A protein surface built largely of β-strands poses a double problem for a binder. An exposed strand offers backbone groups that need hydrogen-bond partners, while the aromatic, aliphatic and charged side chains around it each need a different kind of neighbour. Here the surface belongs to a phage protein from Bacillales, and the binder is a nanobody of 125 residues.

Target sequence: MERNELWKLRKGWIAGYTEDRELIRRVKRYKKNWHIIADYIKNGRLIGVHFKIPIEQRRAAERMFNTRLSNF

Starting nanobody: QVQLVESGGGSVQAGGSLRLSCAASGQTSSVKIMGWFRQAPGKEREGVAALEKKGGILYYADSVKGRFTVSLDNAKNTVYLQMNSLKPEDTALYYCAANNGPHLAALFKGGSNYWGQGTQVTVSA

Folding the sequences together gives this model.
């Protein structure tokens, strides 16, 4: 089961977490300004990533990640 | 309540190593996630490395992967950050953080983290 999550960061950014390799490829292809800032690793293998996304692109992020932005 | 006490900070020359420790006390059985953040002057605090106490999932910021290692001594409720190949840009106040949430991402959502007071790391050229 996919674990896609979006939440607010400070100062106009969103964090996007995903373990979905196809989503990672689509973001890298179509959203060049959404940067990977961290890796999640299990048993020496990459299992997920953390994207930093501008808040003004919230609706695109919700659509691509198929989830809603979480409030704290 | 959980208290976190960092130690091991200091000054080193570039290329050097340091090992930070963070001992947790109090209601530590509820803590599922521990990790490290850092904040350099004039910059926002950023996540560095973290782990789930169970499950074996580790988090590393891109800027430190391959150089830093996070680990846990569960018997001592102590998380460590081994910092190798240090660079001047690693200079920062390093904070230990802990969270009761079930997923490692909870540490980075800005919610109910427990925080230490921080330990200074200074890396000179």
């Amino acid at each position: 089961m996919e674990r896609n999550e979006l939440w607010k960061l400070r100062k106009g950014w969103i964090a996007g977490y995903t373990e979905d390799r196809e989503l990672i490829r689509r973001v890298k292809r179509y959203k060049k300004n959404w940067h990977i800032i961290a890796d999640y690793i299990k048993n020496g293998r990459l299992i997920g990533v953390h994207f930093k996304i501008p808040i003004e692109q919230r609706r695109a992020a919700e659509r691509m990640f198929n989830t809603r932005l979480s409030n704290f | 309540q959980v208290q976190l006490v960092e130690s091991g900070g200091g000054s080193v020359q570039a290329g050097g190593s340091l090992r930070l420790s963070c001992a947790a006390s109090g209601q530590t059985s509820s803590v599922k996630i521990m990790g490290w953040f850092r904040q350099a002057p004039g910059k926002e605090r950023e996540g560095v490395a973290a782990l789930e106490k169970k499950g074996g999932i580790l988090y590393y910021a891109d800027s430190v992967k391959g150089r830093f290692t996070v680990s846990l001594d569960n018997a001592k409720n102590t998380v460590y950050l081994q910092m190798n190949s240090l660079k001047p840009e690693d200079t920062a106040l390093y904070y230990c953080a802990a969270n009761n949430g079930p997923h490692l991402a909870a540490l980075f959502k800005g919610g109910s983290n427990y925080w230490g007071q921080g330990t200074q790391v200074t890396v000179s050229a």

Residues are numbered sequentially along each chain, not by an antibody scheme. Nothing here is measured in the laboratory: all structures are computed, and each effect is judged from the predicted interface.

In the starting model, the nanobody's Leu58, Tyr60 and Asp62 make backbone hydrogen bonds with the target's Ile41, Asp39 and Ile37, respectively. Target Asp39 also forms a salt bridge with framework Lys65, while CDR3 reaches across to the target's Trp7 and His50. Each mutant carries one nanobody substitution and is compared with the best design so far.

The first mutant, K109V, replaces a CDR3 lysine that forms a salt bridge with the target's Glu5 and lies against its Trp7 and Phe72. It ranks worse than the starting design. The model finds no reliable placement for this nanobody, so its contacts cannot be read. Valine is short and uncharged, and the loss of either reach or charge could be responsible.

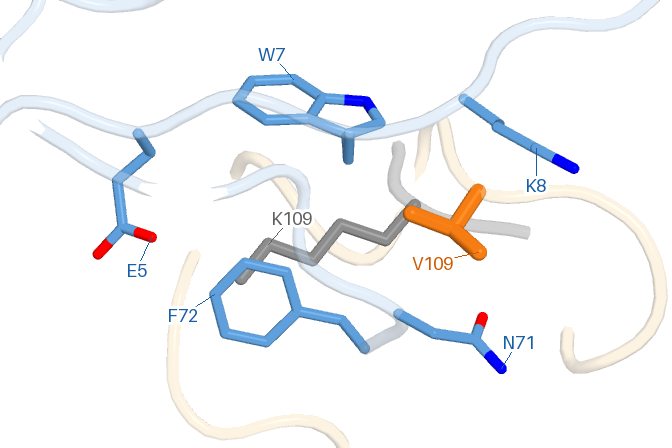
K109V near target Glu5, Trp7 and Phe72, with the old side chain gray, the new one orange and target residues blue, as in all close-ups. In every panel, a dashed line is a polar contact in that particular model; the text goes by what most predictions agree on, which may be fewer bonds.

K109L puts a longer hydrocarbon in place of the same lysine, between target Glu5, Trp7 and Phe72. Predicted affinity decreases, and the binding geometry is uncertain. Leucine can imitate part of the lysine's nonpolar stem, but it offers nothing to a carboxylate.

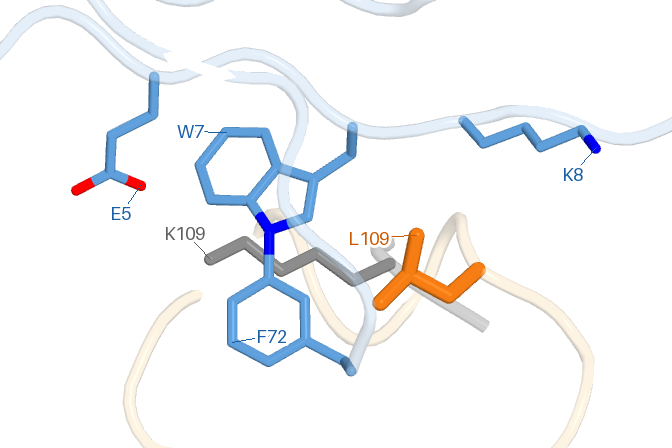
K109L with target Glu5, Trp7, Lys8 and Phe72.

A106G removes the methyl group from a CDR3 alanine that has no persistent contact with the target. The modelled interaction gets much weaker, and no dependable complex emerges. Contacts do not explain this; glycine may loosen a loop that has to hold neighbouring side chains in position.

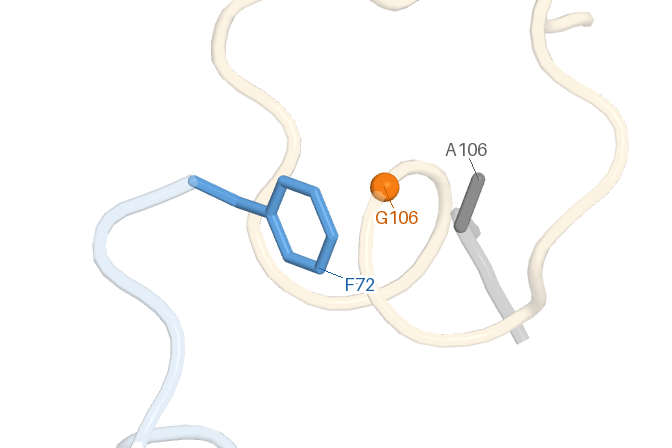
A106G with target Phe72.

K109I exchanges the lysine that pairs with target Glu5 and touches Trp7 and Phe72 for isoleucine. This mutant ranks worse and has no well-defined docking. That valine, leucine and isoleucine all fall short suggests that the position needs lysine's combination of a long stem and a charged tip.

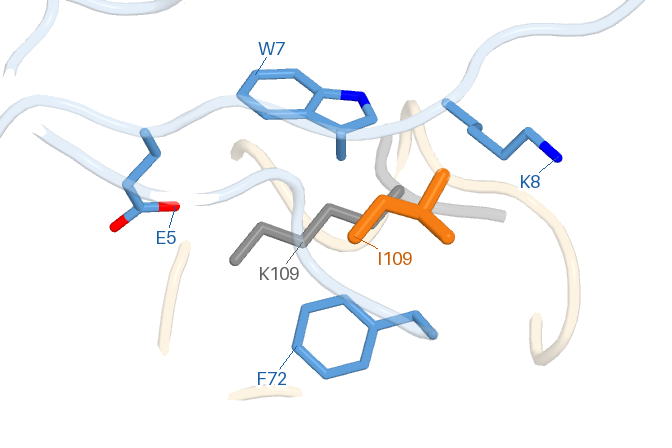
K109I with target Glu5, Trp7, Lys8 and Phe72.

In CDR2, Y59P replaces a tyrosine resting on the target's Ala38 and Tyr40. The substitution is predicted to be strongly deleterious, and the model cannot settle on a complex. Proline lacks an amide hydrogen and fits poorly within a strand, so it probably distorts the backbone between Leu58 and Tyr60, both of which bond to the target.

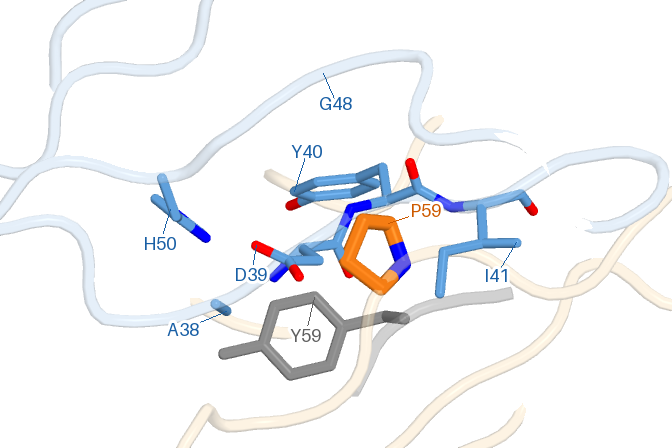
Y59P laid onto the earlier design's pose, with target Ala38, Asp39, Tyr40, Ile41 and His50.

Y59V substitutes valine for that same tyrosine over target Ala38 and Tyr40. The mutant is predicted to bind more tightly and becomes the best design so far. Val59 keeps the Tyr40 contact and gives up Ala38, while the nanobody's Phe108 loses a backbone hydrogen bond to target Trp7. The contacts alone do not account for the gain, but a β-branched residue favors strand geometry and may steady the pairing.

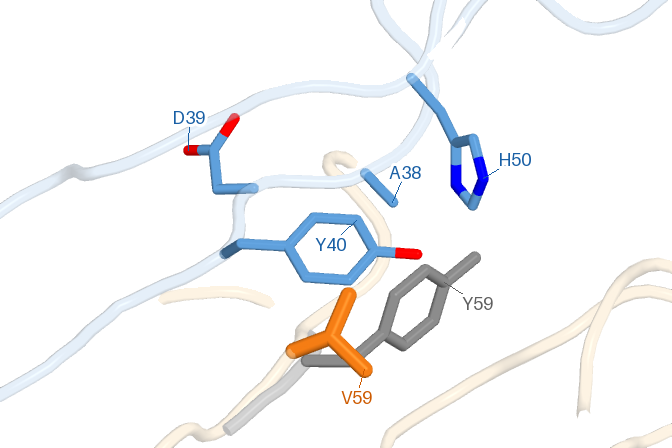
Y59V with target Ala38, Asp39, Tyr40 and His50.

V59N turns the new valine, which touches target Tyr40, into asparagine. Predicted affinity falls sharply, leaving the nanobody's placement unresolved. Asparagine is similar in size but polar and less inclined to form strands, so small size alone is apparently not enough.

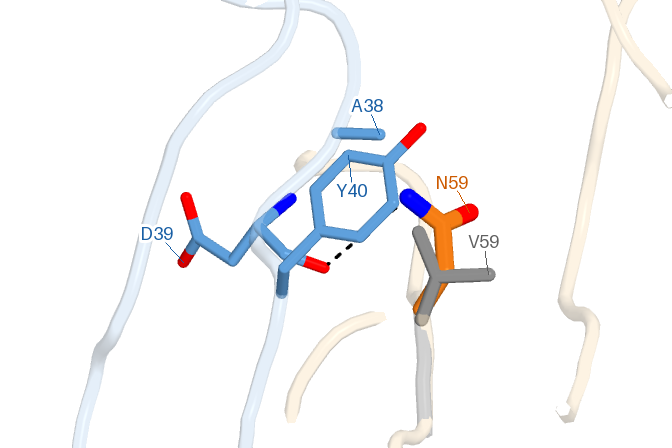
V59N with target Ala38, Asp39 and Tyr40.

I57D puts a carboxylate in place of a CDR2 isoleucine that, in the Y59V design, lies against the target's Lys42 and Ile47. It ranks far worse, with no trustworthy arrangement of the two chains. A nearby lysine might seem to invite an acid, but the isoleucine probably uses its hydrocarbon stem, and burying a charge there would be costly.

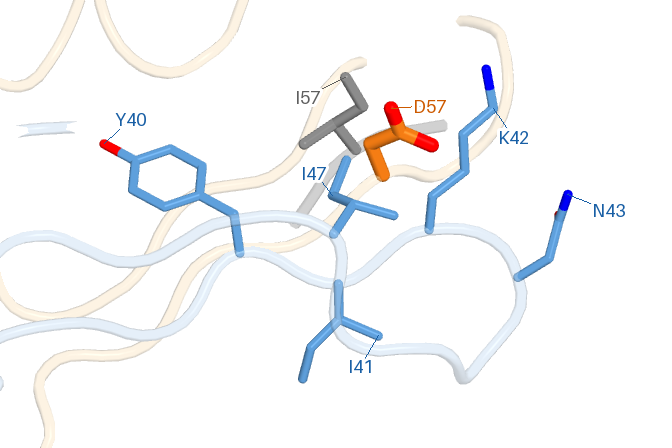
I57D with target Tyr40, Lys42 and Ile47.

L104V shortens a CDR3 leucine that sits on target Tyr40. The modelled interaction gets stronger, and the substitution is carried forward alongside Y59V. Val104 still touches Tyr40, and the backbone bond from Phe108 to target Trp7 returns. The more compact side chain may let the loop settle more easily against the target.

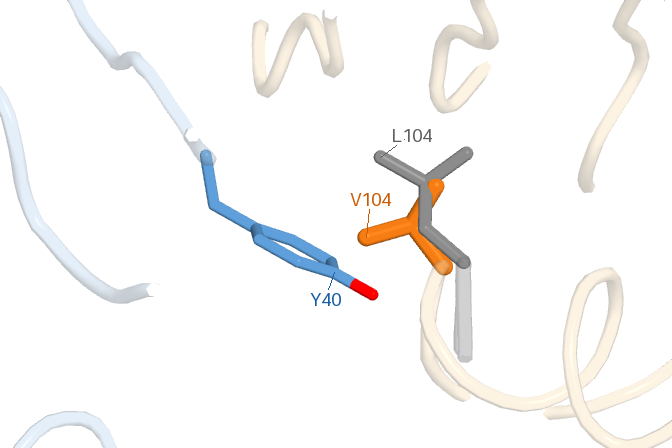
L104V with target Tyr40.

I57Y introduces an aromatic ring where isoleucine now meets target Tyr40, Lys42 and Ile47. This mutant is predicted to bind much more weakly. Tyr57 retains Lys42 and Ile47 but loses Tyr40, and Phe108's bond to target Trp7 disappears. A long, flat ring seems a poor match for the space that the branched aliphatic group fills.

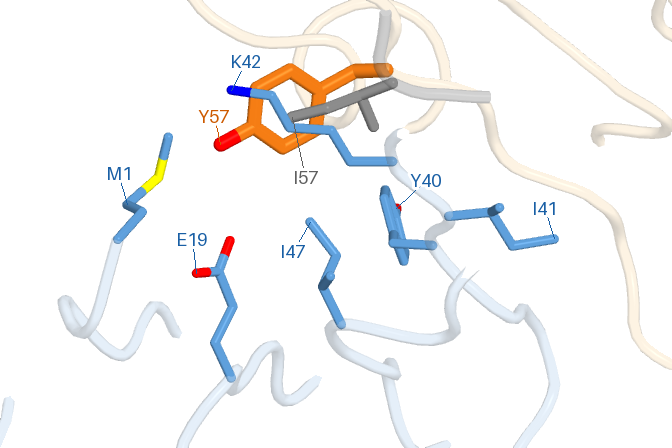
I57Y with target Tyr40, Lys42 and Ile47.

F108L replaces the CDR3 phenylalanine that leans on target His50 and hydrogen-bonds through its backbone to Trp7. The predicted effect is strongly deleterious. Leu108 still reaches His50, but the hydrogen bond is gone. Leucine preserves nonpolar character, so the breadth and flatness of the ring are likely what matters.

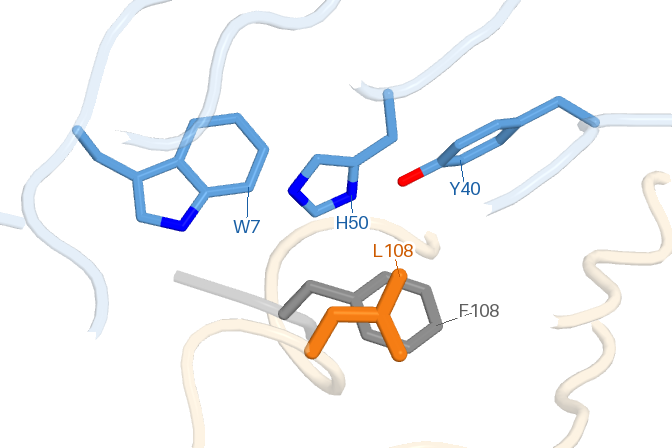
F108L with target Trp7, Tyr40 and His50.

V104F enlarges the valine lying on target Tyr40. It ranks worse. Phe104 keeps that contact, while Phe108's bond to target Trp7 is lost. Since valine also outranks leucine here, extra bulk probably gets in the way of the loop's fit.

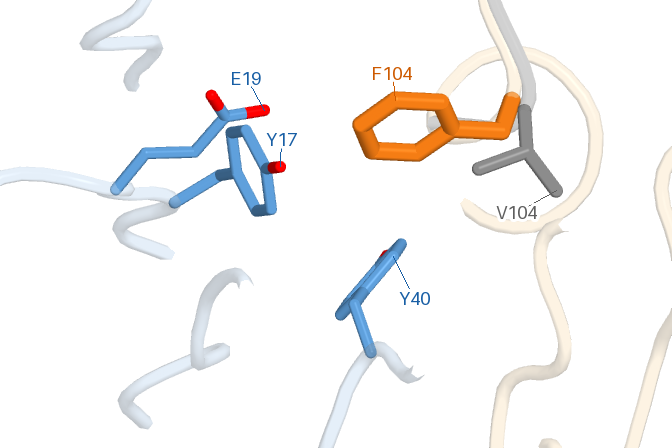
V104F with target Tyr17, Glu19 and Tyr40.

V104E places an acid at the same Tyr40 contact. Predicted affinity decreases greatly. Glu104 still touches the ring, and Phe108 gains a contact with target Ala38 while losing its bond to Trp7. The carboxylate finds no salt bridge, so it probably sheds water without compensation.

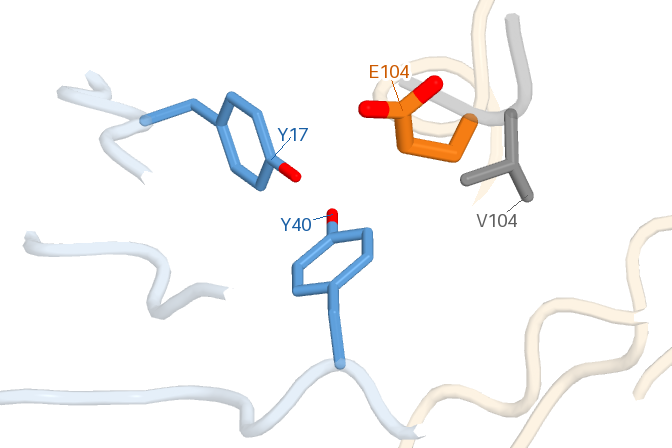
V104E with target Tyr17 and Tyr40.

I57S substitutes a small polar residue for the isoleucine nestled among target Tyr40, Lys42 and Ile47. The modelled interaction becomes far weaker. Ser57 only grazes the target's Ile41, Lys42 and Ile47, and Phe108 again trades its Trp7 bond for contact with Ala38. Together with aspartate and tyrosine, serine points to a site that needs a nonpolar group of about isoleucine's size and shape.

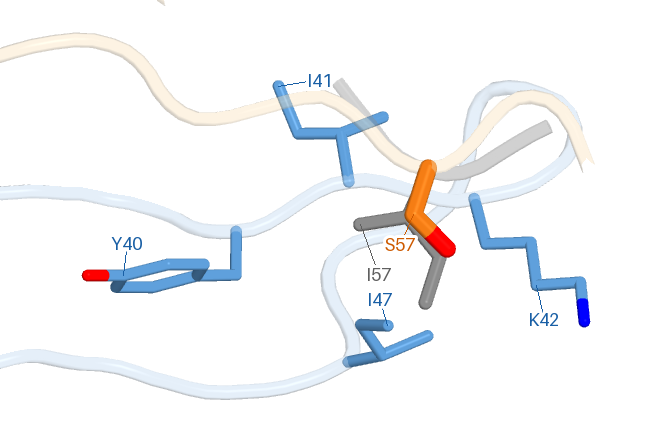
I57S with target Tyr40, Ile41, Lys42 and Ile47.

A105F adds a ring to a CDR3 alanine that touches the target's Tyr17 and Tyr40. The mutant is predicted to bind much more tightly and becomes the best design so far. Phe105 keeps both tyrosines and extends to target Arg3, Glu5 and Trp7. The nanobody's Lys109 gains a hydrogen bond to target Ser70, although Phe108 loses its bond to Trp7. The ring appears to fill an aromatic-lined space that a methyl group leaves mostly empty.

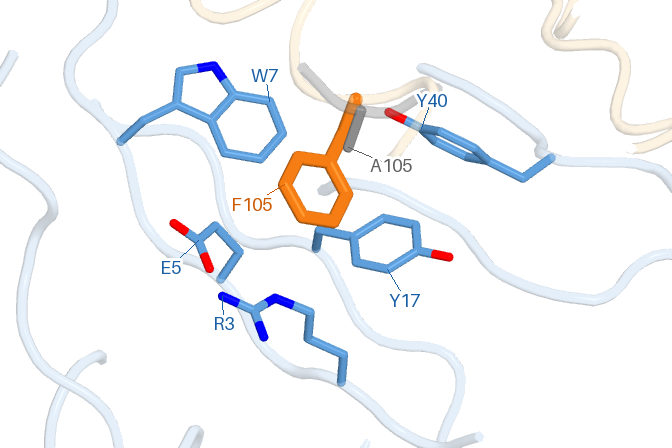
A105F with target Arg3, Glu5, Trp7, Tyr17 and Tyr40.

V59Y restores the original tyrosine in place of the valine on target Tyr40, now with Val104 and Phe105 present. It ranks far worse. Yet Tyr59 touches Ala38 and His50 as well as Tyr40, the nanobody's His103 meets target Arg3, and Phe108 regains its Trp7 bond. The added contacts do not explain the result, which agrees with the earlier preference for valine and may again reflect strand geometry.

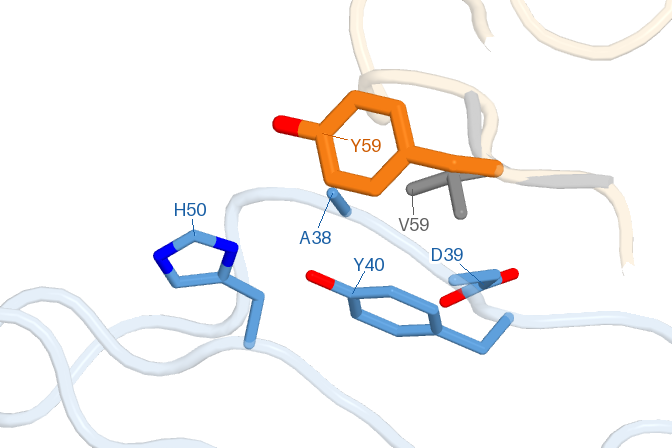
V59Y with target Ala38, Asp39, Tyr40 and His50.

The best design overall combines Y59V, L104V and A105F. It ranks far better than the start, and its interface is predicted with confidence.

Final nanobody: QVQLVESGGGSVQAGGSLRLSCAASGQTSSVKIMGWFRQAPGKEREGVAALEKKGGILVYADSVKGRFTVSLDNAKNTVYLQMNSLKPEDTALYYCAANNGPHVFALFKGGSNYWGQGTQVTVSA

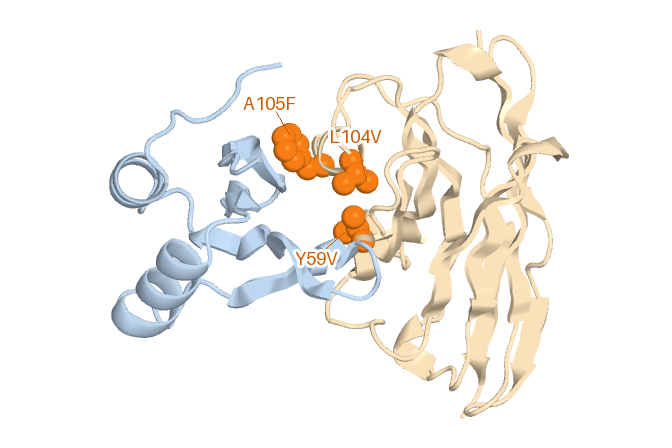
The whole final complex, with the target pale blue, the nanobody pale orange and the side chains that differ from the start as orange spheres.

Against this target, the predictions favor a binder that pairs its backbone with the strand from Ile37 to Ile41 and surrounds Tyr40 with well-fitted nonpolar groups. Nanobody positions 58, 60 and 62 supply the pairing and Lys65 bridges to target Asp39, though none of these is varied here. Along that stretch, isoleucine is preferred at 57 and compact, β-branched valine at 59. In CDR3, the preferred residues are valine at 104, phenylalanine at 105 among the target's Trp7, Tyr17 and Tyr40, phenylalanine at 108 against Trp7 and His50, and lysine at 109 beside Glu5.

The predictions disfavor polar or acidic replacements at 57, 59 and 104, and aromatic rings at those same positions. They also disfavor proline at 59, glycine at 106, leucine at 108 and aliphatic substitutes for Lys109. The backbone bond from Phe108 to Trp7 is a poor guide, since it comes and goes in better and worse mutants alike. Added bulk is rewarded at 105, where the target appears to have room for it, while the positions on either side of Tyr40 favor a compact fit.